# Tuning a nanobody against a helical protein surface

A phenylalanine sits among leucines on a helical face of the target, with acidic and polar side chains nearby. That target is a branched-chain amino acid ABC transporter substrate-binding protein from Bacilli, and the binder is a nanobody. All structures and binding effects here are computed predictions, not measurements.

Target sequence: MAVIDLDQIDAIGVEDKKLKLLIIDYLDWEYEDMHLDVLQEKINNYLVYLEDKQYIKDYGDNFEKKIIDIHFQHGVSENGLKFLNVLSSQLNDTDIFINIHLPEE

Starting nanobody: QLQLVESGGGLVQAGGSMRLSCAASRNLYVAITGWHRQAPGKQRELVAKIVRTTTDYADSVKGRFTISRDNTKNTVYLQMNSLKVEDTAVYYCAADLYFGGEWYWGQGTQVTVSS

Co-folded model of the target and the binder:
């Protein structure tokens, strides 16, 4: 599953009292507006899942942090980074964090 | 594609109340979502916006208007109280999905406040 599968979580797991949710973003940035639209909707759905506490039935609620790990196969455009930075600052009052992972150099 | 559909406008006497609704085709929880208005011969102006849990209002409507959201219905509301003739305008629902300043717009709904 990947970023274009808007109604699904690509992967979810637990690590050291952290609930980790994965987004696999294999899209390039040639069609930036469409890419941002898809990414925004995917992240928005993850945040609703977390804030509605839908994870509790399967994973419990013993977490210090909830982390959305986004793996970008083709890097992140300048506007993509701006979007993610603004979004992260809006989450500063929460235990939810967004991490970006780029391909190995 | 995002679709925004406004409803709830109409004619109301000054001092009255009215509630506008904006139904979205998808969840907009983290998008900037809000209401703009345009009076005849004037530029469109922001009235109220909501992002996640944070709200913001134009000075001209503070204390009289309240923006709220129902995520189960993908709907954003504008409750307008103590309406004044100068509130007469077409009210537009709008969303900025990724903070780029490019807004998706509804068709607008007319609000007319009579004295």
């Amino acid at each position: 599953m990947a970023v274009i599968d808007l109604d699904q979580i690509d992967a979810i797991g637990v690590e050291d009292k952290k609930l980790k949710l994965l987004i696999i973003d294999y899209l390039d940035w040639e069609y930036e507006d469409m890419h941002l639209d898809v990414l925004q909707e995917k992240i928005n759905n993850y945040l609703v899942y977390l804030e509605d506490k839908q994870y509790i039935k399967d994973y419990g609620d013993n977490f210090e942090k909830k982390i959305i790990d986004i793996h970008f196969q083709h890097g992140v455009s300048e506007n993509g980074l701006k979007f993610l930075n603004v979004l992260s600052s809006q989450l500063n009052d929460t235990d939810i964090f967004i991490n970006i992972h780029l391909p190995e150099e | 594609q995002l679709q925004l559909v406004e409803s709830g406008g109409g004619l109301v006497q000054a001092g009255g109340s009215m509630r506008l609704s904006c139904a979205a085709s998808r969840n907009l929880y983290v998008a900037i979502t809000g209401w703009h208005r345009q009076a005849p011969g004037k530029q469109r102006e922001l009235v109220a916006k909501i992002v996640r849990t944070t709200t913001d209002y134009a000075d001209s409507v503070k204390g009289r208007f309240t923006i709220s959201r129902d995520n189960t219905k993908n709907t954003v509301y504008l409750q307008m109280n103590s309406l004044k003739v100068e509130d007469t305008a077409v009210y537009y629902c709008a969303a900025d999905l990724y903070f780029g300043g490019e807004w998706y717009w509804g068709q607008g709904t007319q609000v007319t406040v009579s004295s």

Numbering runs sequentially along each chain, without an antibody scheme. Every swap is in the binder, and each variant is compared with the incumbent, the best design so far.

## 1. Positions 26 and 102

Problem: What happens with R to N at position 26 in CDR1 and E to N at position 102 in CDR3?

Solution: The predicted effect is negative. R26 forms salt bridges with the target's D37 and E41 and hydrogen-bonds to its Q40, while E102 sits near the like-charged target residue D33. The variant has no reliable pose. Losing arginine may outweigh any relief from repulsion.

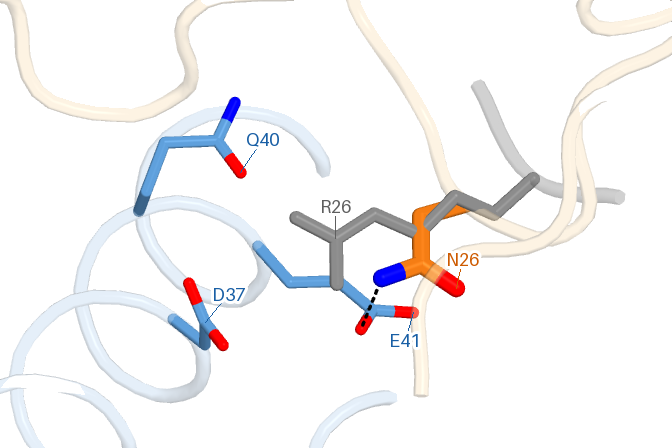
R to N at position 26, with the old side chain gray, the new one orange and target residues D37, Q40 and E41 blue. Here and below, any dashes link polar atoms that lie close in one sampled model; the discussion ignores those that don't recur across predictions.

## 2. Positions 26 and 99

Problem: How about R to K at position 26, with F to H at position 99 in CDR3?

Solution: The prediction is strongly negative. F99 rests against the target's F83, V86, L87 and Q90, a mostly hydrophobic patch that probably suits polar histidine poorly. Lysine keeps arginine's charge but offers fewer hydrogen bonds. The new contacts are uncertain, and either swap could be responsible.

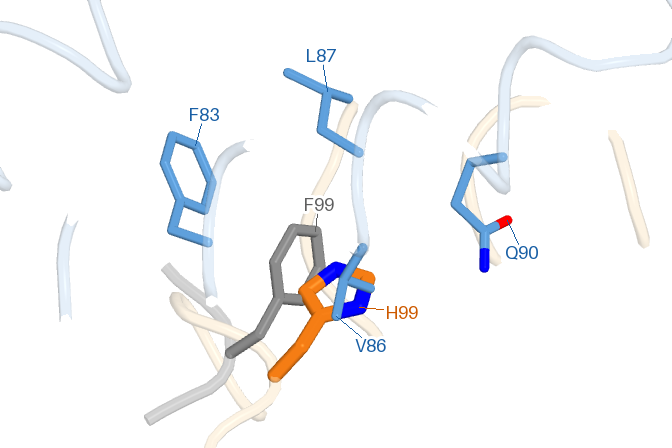
F to H at position 99, with target residues F83, V86, L87 and Q90.

## 3. Positions 97 and 99

Problem: What if F to H at position 99 accompanies L to N at position 97, also in CDR3?

Solution: Again, the predicted effect is large and negative. L97 lies against the target's Q40, so both swaps make packing side chains polar. That may explain why the variant cannot be placed confidently.

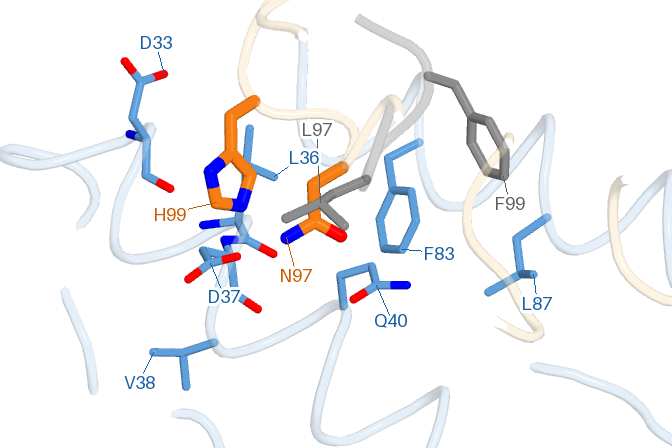
F to H at position 99 and L to N at position 97, overlaid on the incumbent's pose near target residues including Q40, F83 and L87.

## 4. Positions 31 and 97

Problem: What follows from A to S at position 31 in CDR1 and L to F at position 97?

Solution: This pair is strongly negative in the prediction. A31 only grazes the target's Q40, where L97 packs. A rigid ring might crowd this spot, though there is no dependable structure to check, and serine may contribute.

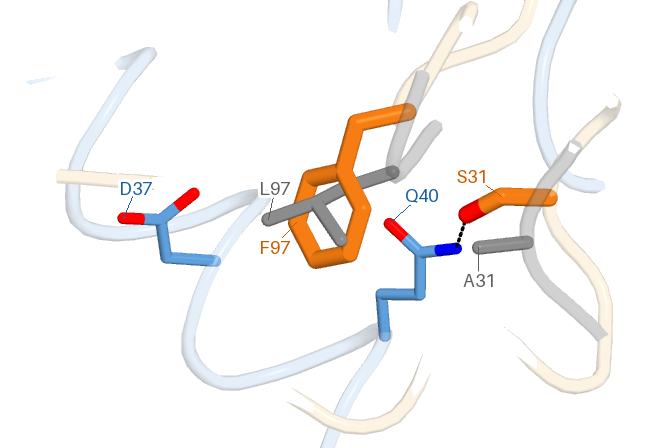
L to F at position 97 and A to S at position 31, with target residues D37 and Q40.

## 5. Positions 51 and 98

Problem: How do V to Q at position 51 in CDR2 and Y to K at position 98 in CDR3 fare?

Solution: Their computed effect is negative. V51 hardly reaches the target's Q90, whereas Y98 leans on its L36 and F83. Losing the ring is a plausible cause, but the variant's placement is unresolved.

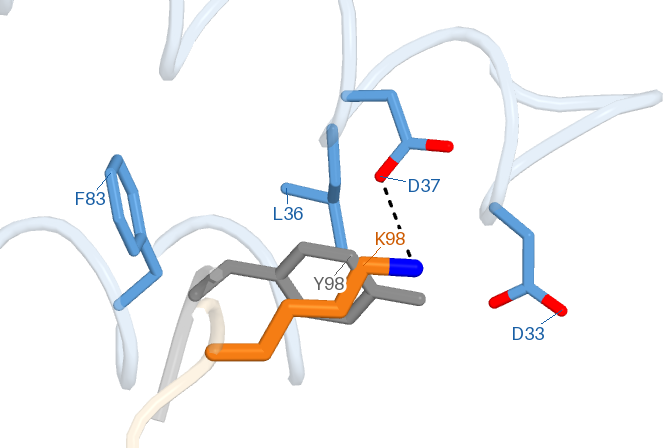
Y to K at position 98, with target residues D33, L36, D37 and F83.

## 6. Positions 52 and 97

Problem: What about R to N at position 52 in CDR2, with L to N at position 97?

Solution: A large negative effect is predicted, with no clear binding geometry. R52 forms salt bridges with the target's E51 and D93 and hydrogen-bonds to its Q90 backbone. Short, neutral asparagine cannot form those bridges, and packing against the target's Q40 may also suffer without L97.

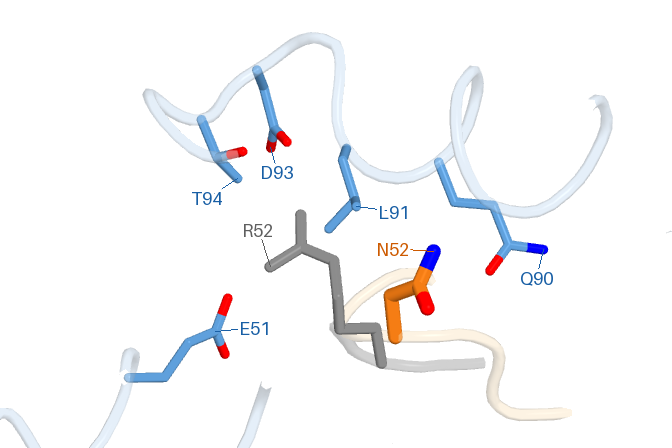
R to N at position 52, overlaid on the incumbent's pose near target residues including E51, Q90 and D93.

## 7. Position 98

Problem: What does Y to A at position 98 do alone?

Solution: Its predicted effect is negative, so the starting design remains the incumbent. No trustworthy pose emerges, but alanine's methyl group probably cannot cover the target's L36 and F83 as tyrosine does.

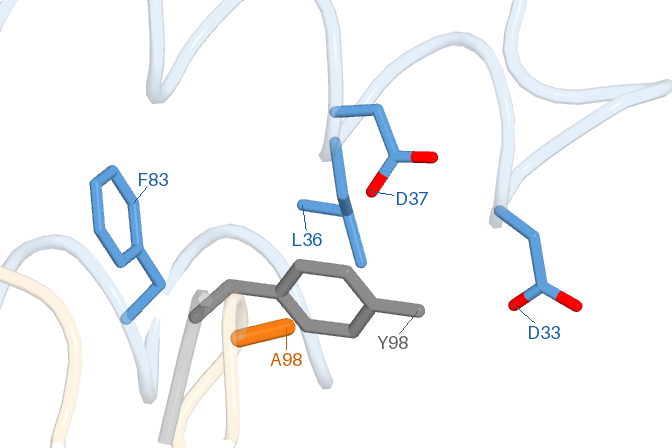
Y to A at position 98, with target residues D33, L36, D37 and F83.

## 8. Positions 30 and 51

Problem: What comes of V to F at position 30 in CDR1 and V to L at position 51?

Solution: The predicted effect is positive, and both swaps carry forward. F30 keeps valine's backbone hydrogen bond to the target's N44 and its packing against N44, L47 and L87, and also reaches the target's E51. L51 settles against the target's Q90. The added packing apparently outweighs the loss of hydrogen bonds from the binder's Y29 to the target's N44 and E51.

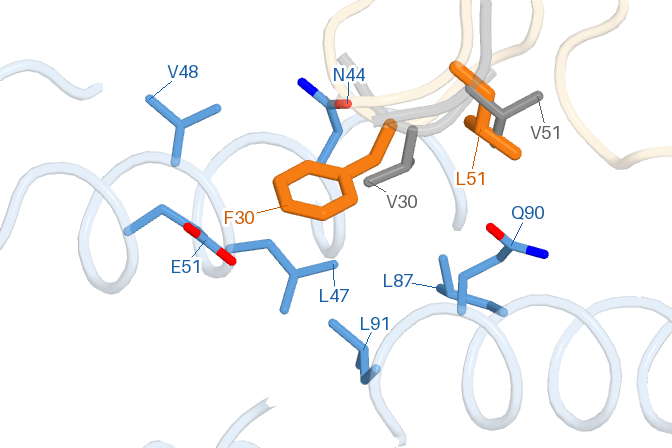
V to F at position 30 and V to L at position 51, with target residues including N44, L47, E51, L87 and Q90.

## 9. Position 51

Problem: What if one swap is reversed, L to V at position 51?

Solution: The prediction is negative, so leucine stays. Both side chains meet the target's Q90, and the contacts alone do not explain the difference. Leucine's longer reach may give a snugger fit.

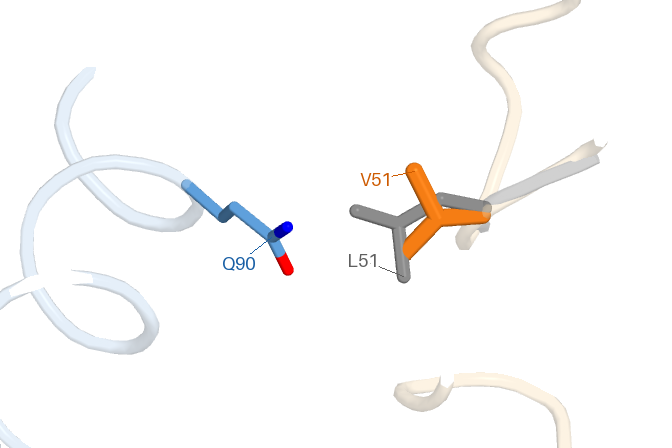
L to V at position 51, with target residue Q90.

## 10. Position 26

Problem: How does R to L at position 26 fare?

Solution: The modelled effect is strongly negative, and the pose becomes uncertain. Leucine can neither pair with the target's D37 and E41 nor hydrogen-bond to its Q40 through the side chain. This single swap suggests that arginine's polar contacts are an anchor.

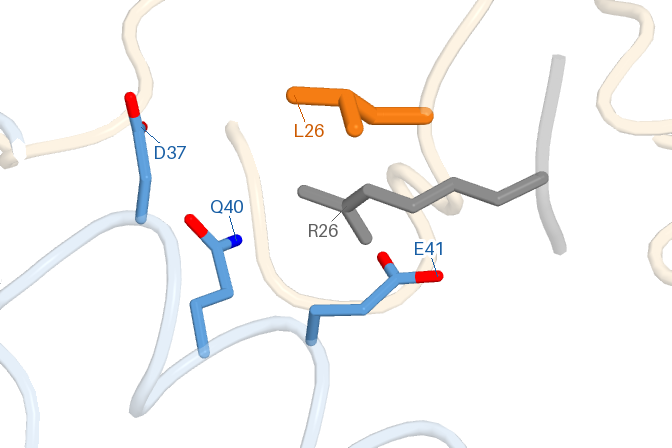
R to L at position 26, with target residues D37, Q40 and E41.

## 11. Positions 51 and 97

Problem: What happens with L to A at position 51 and L to I at position 97?

Solution: Together they have a large negative predicted effect, with no convincing arrangement. Alanine may fall short of the target's Q90, while isoleucine, branching nearer the backbone, may fit its Q40 poorly.

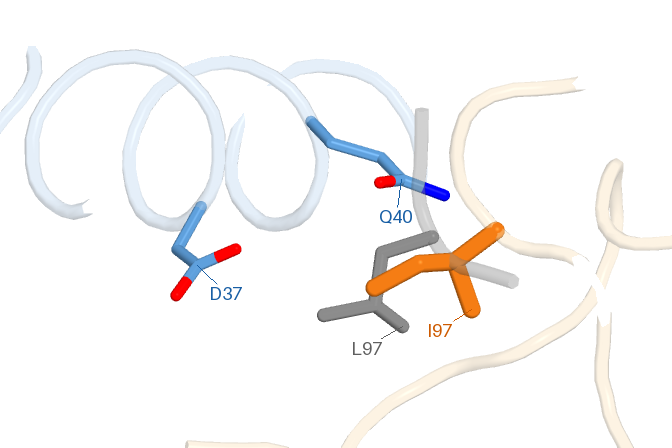
L to I at position 97, with target residues D37 and Q40.

## 12. Positions 29 and 97

Problem: What about Y to P at position 29 in CDR1 and L to H at position 97?

Solution: The prediction comes out strongly negative. Y29 now only brushes the target's N44 and V48, but proline could distort the loop. Histidine could upset packing against the target's Q40. Without a settled pose, both explanations remain tentative.

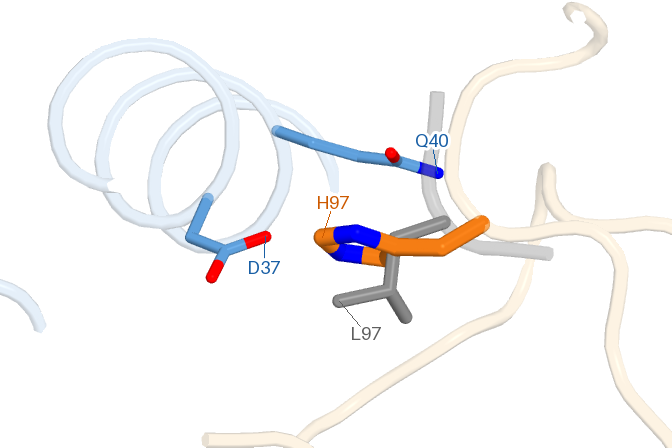
L to H at position 97, with target residues D37 and Q40.

## 13. Positions 54 and 100

Problem: What follows from T to S at position 54 in CDR2 and G to L at position 100 in CDR3?

Solution: A positive predicted effect makes this variant the incumbent. Neither original residue has a steady target contact, nor does S54, but L100 packs against the target's N79 and K82. The binder's Y98 gains packing against the target's D37 and Q40 and a hydrogen bond to D37, while F30 stops packing against the target's N44. Leucine is the likelier contributor, though it is not tested alone.

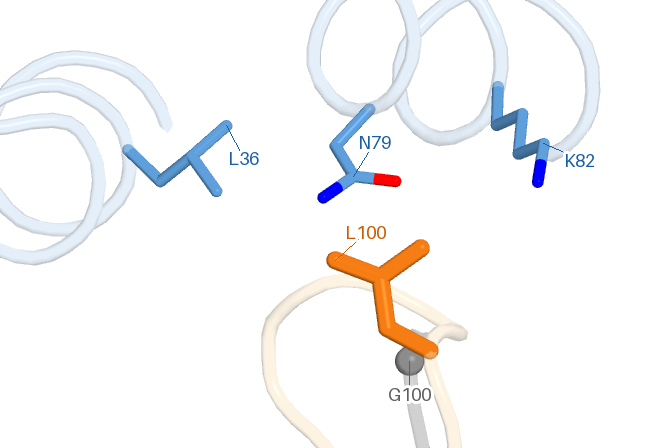
G to L at position 100, with target residues L36, N79 and K82.

## 14. Position 102

Problem: What does E to D at position 102 do?

Solution: The predicted effect is roughly neutral, and E102 stays. Glutamate lies near the target's acidic D33, while the shorter aspartate has no persistent contact. That repulsion seems to cost little.

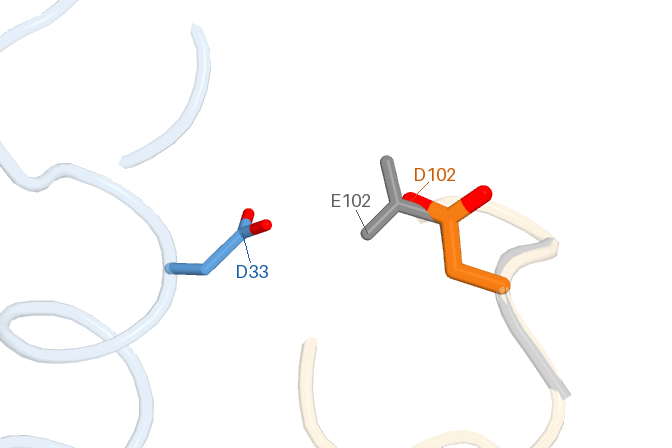
E to D at position 102, with target residue D33.

## 15. Positions 27 and 98

Problem: How do N to D at position 27 in CDR1 and Y to W at position 98 fare?

Solution: Their computed effect is strongly negative, leaving the geometry in doubt. N27 makes a backbone hydrogen bond with the target's N44, and aspartate would add negative charge near an acidic surface. Bulkier tryptophan lacks the hydroxyl tyrosine can offer the target's D37. Either could matter.

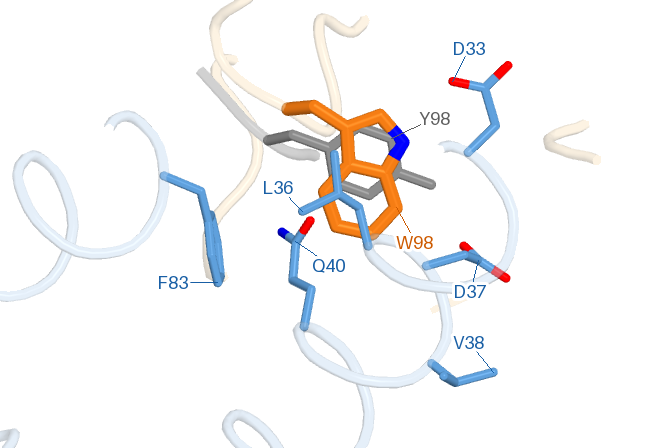
Y to W at position 98, with target residues including L36, D37, Q40 and F83.

## 16. Position 32

Problem: What comes of I to T at position 32 in CDR1?

Solution: The prediction is positive, and T32 joins the incumbent. Neither side chain touches the target consistently, so contacts do not explain the gain.

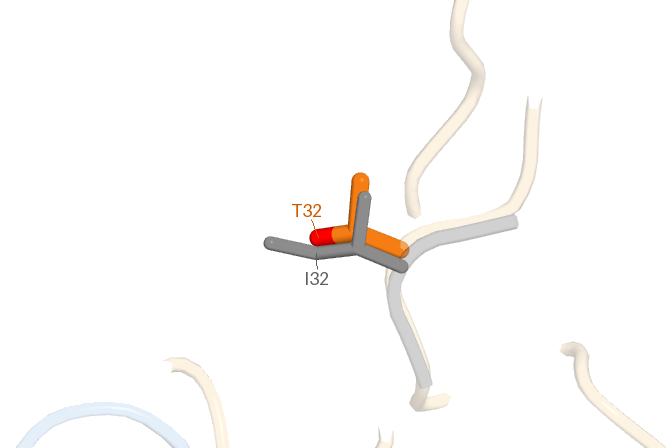
I to T at position 32, with no target residue close enough to draw.

## 17. Positions 51 and 52

Problem: What happens with L to Y at position 51 and R to N at position 52?

Solution: The predicted effect is large and negative. Y51 still meets the target's Q90, but N52 loses arginine's hydrogen bond and packing there, plus its salt bridge to the target's D93. The binder's N27 and F30 gain hydrogen bonds to the target's N44, while F30 leaves the target's E51. Losing arginine plausibly dominates, though the swaps are not separated.

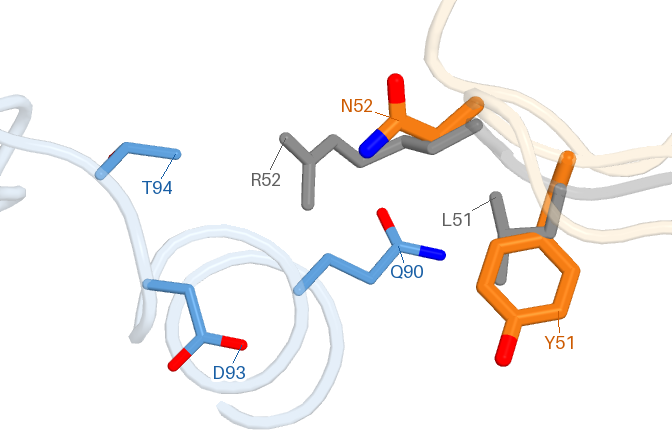
R to N at position 52 and L to Y at position 51, with target residues Q90, D93 and T94.

## What this target wants

Variant 16 is the best overall: QLQLVESGGGLVQAGGSMRLSCAASRNLYFATTGWHRQAPGKQRELVAKILRTSTDYADSVKGRFTISRDNTKNTVYLQMNSLKVEDTAVYYCAADLYFLGEWYWGQGTQVTVSS

It carries F30, T32, L51, S54 and L100. Relative to the start, the predicted effect is strongly positive, with moderate confidence in the modelled interface.

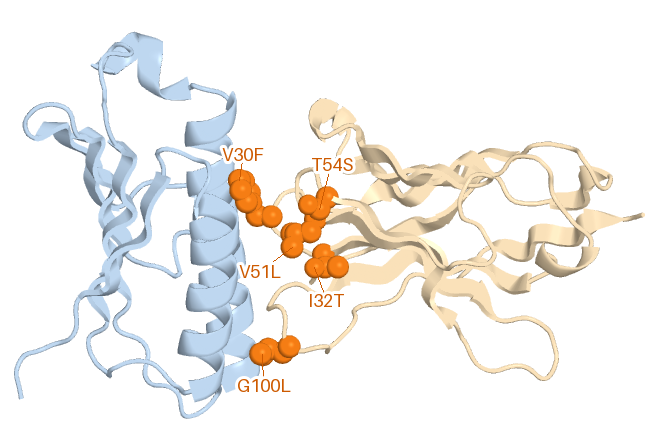
The final complex, with the target pale blue, the binder pale orange and side chains that differ from the start as orange spheres.

The predictions favor arginines facing the target's acids: R26 at D37 and E41 and, on evidence from paired swaps, R52 at D93. They also favor aromatic packing, with F30 against the target's L47, E51, L87 and L91, Y98 against its L36 and F83 while hydrogen-bonding to D37, and F99 against its F83, V86 and L87. Leucines at binder positions 51, 97 and 100 meet long polar target side chains, and threonine is preferred to isoleucine at position 32 for reasons that remain unclear.

The predictions argue against trading R26 for leucine, shrinking L51 or stripping the ring from Y98. Every variant that replaces R52, L97 or F99 also fares far worse, though always alongside another swap, so keeping those three is the cautious choice.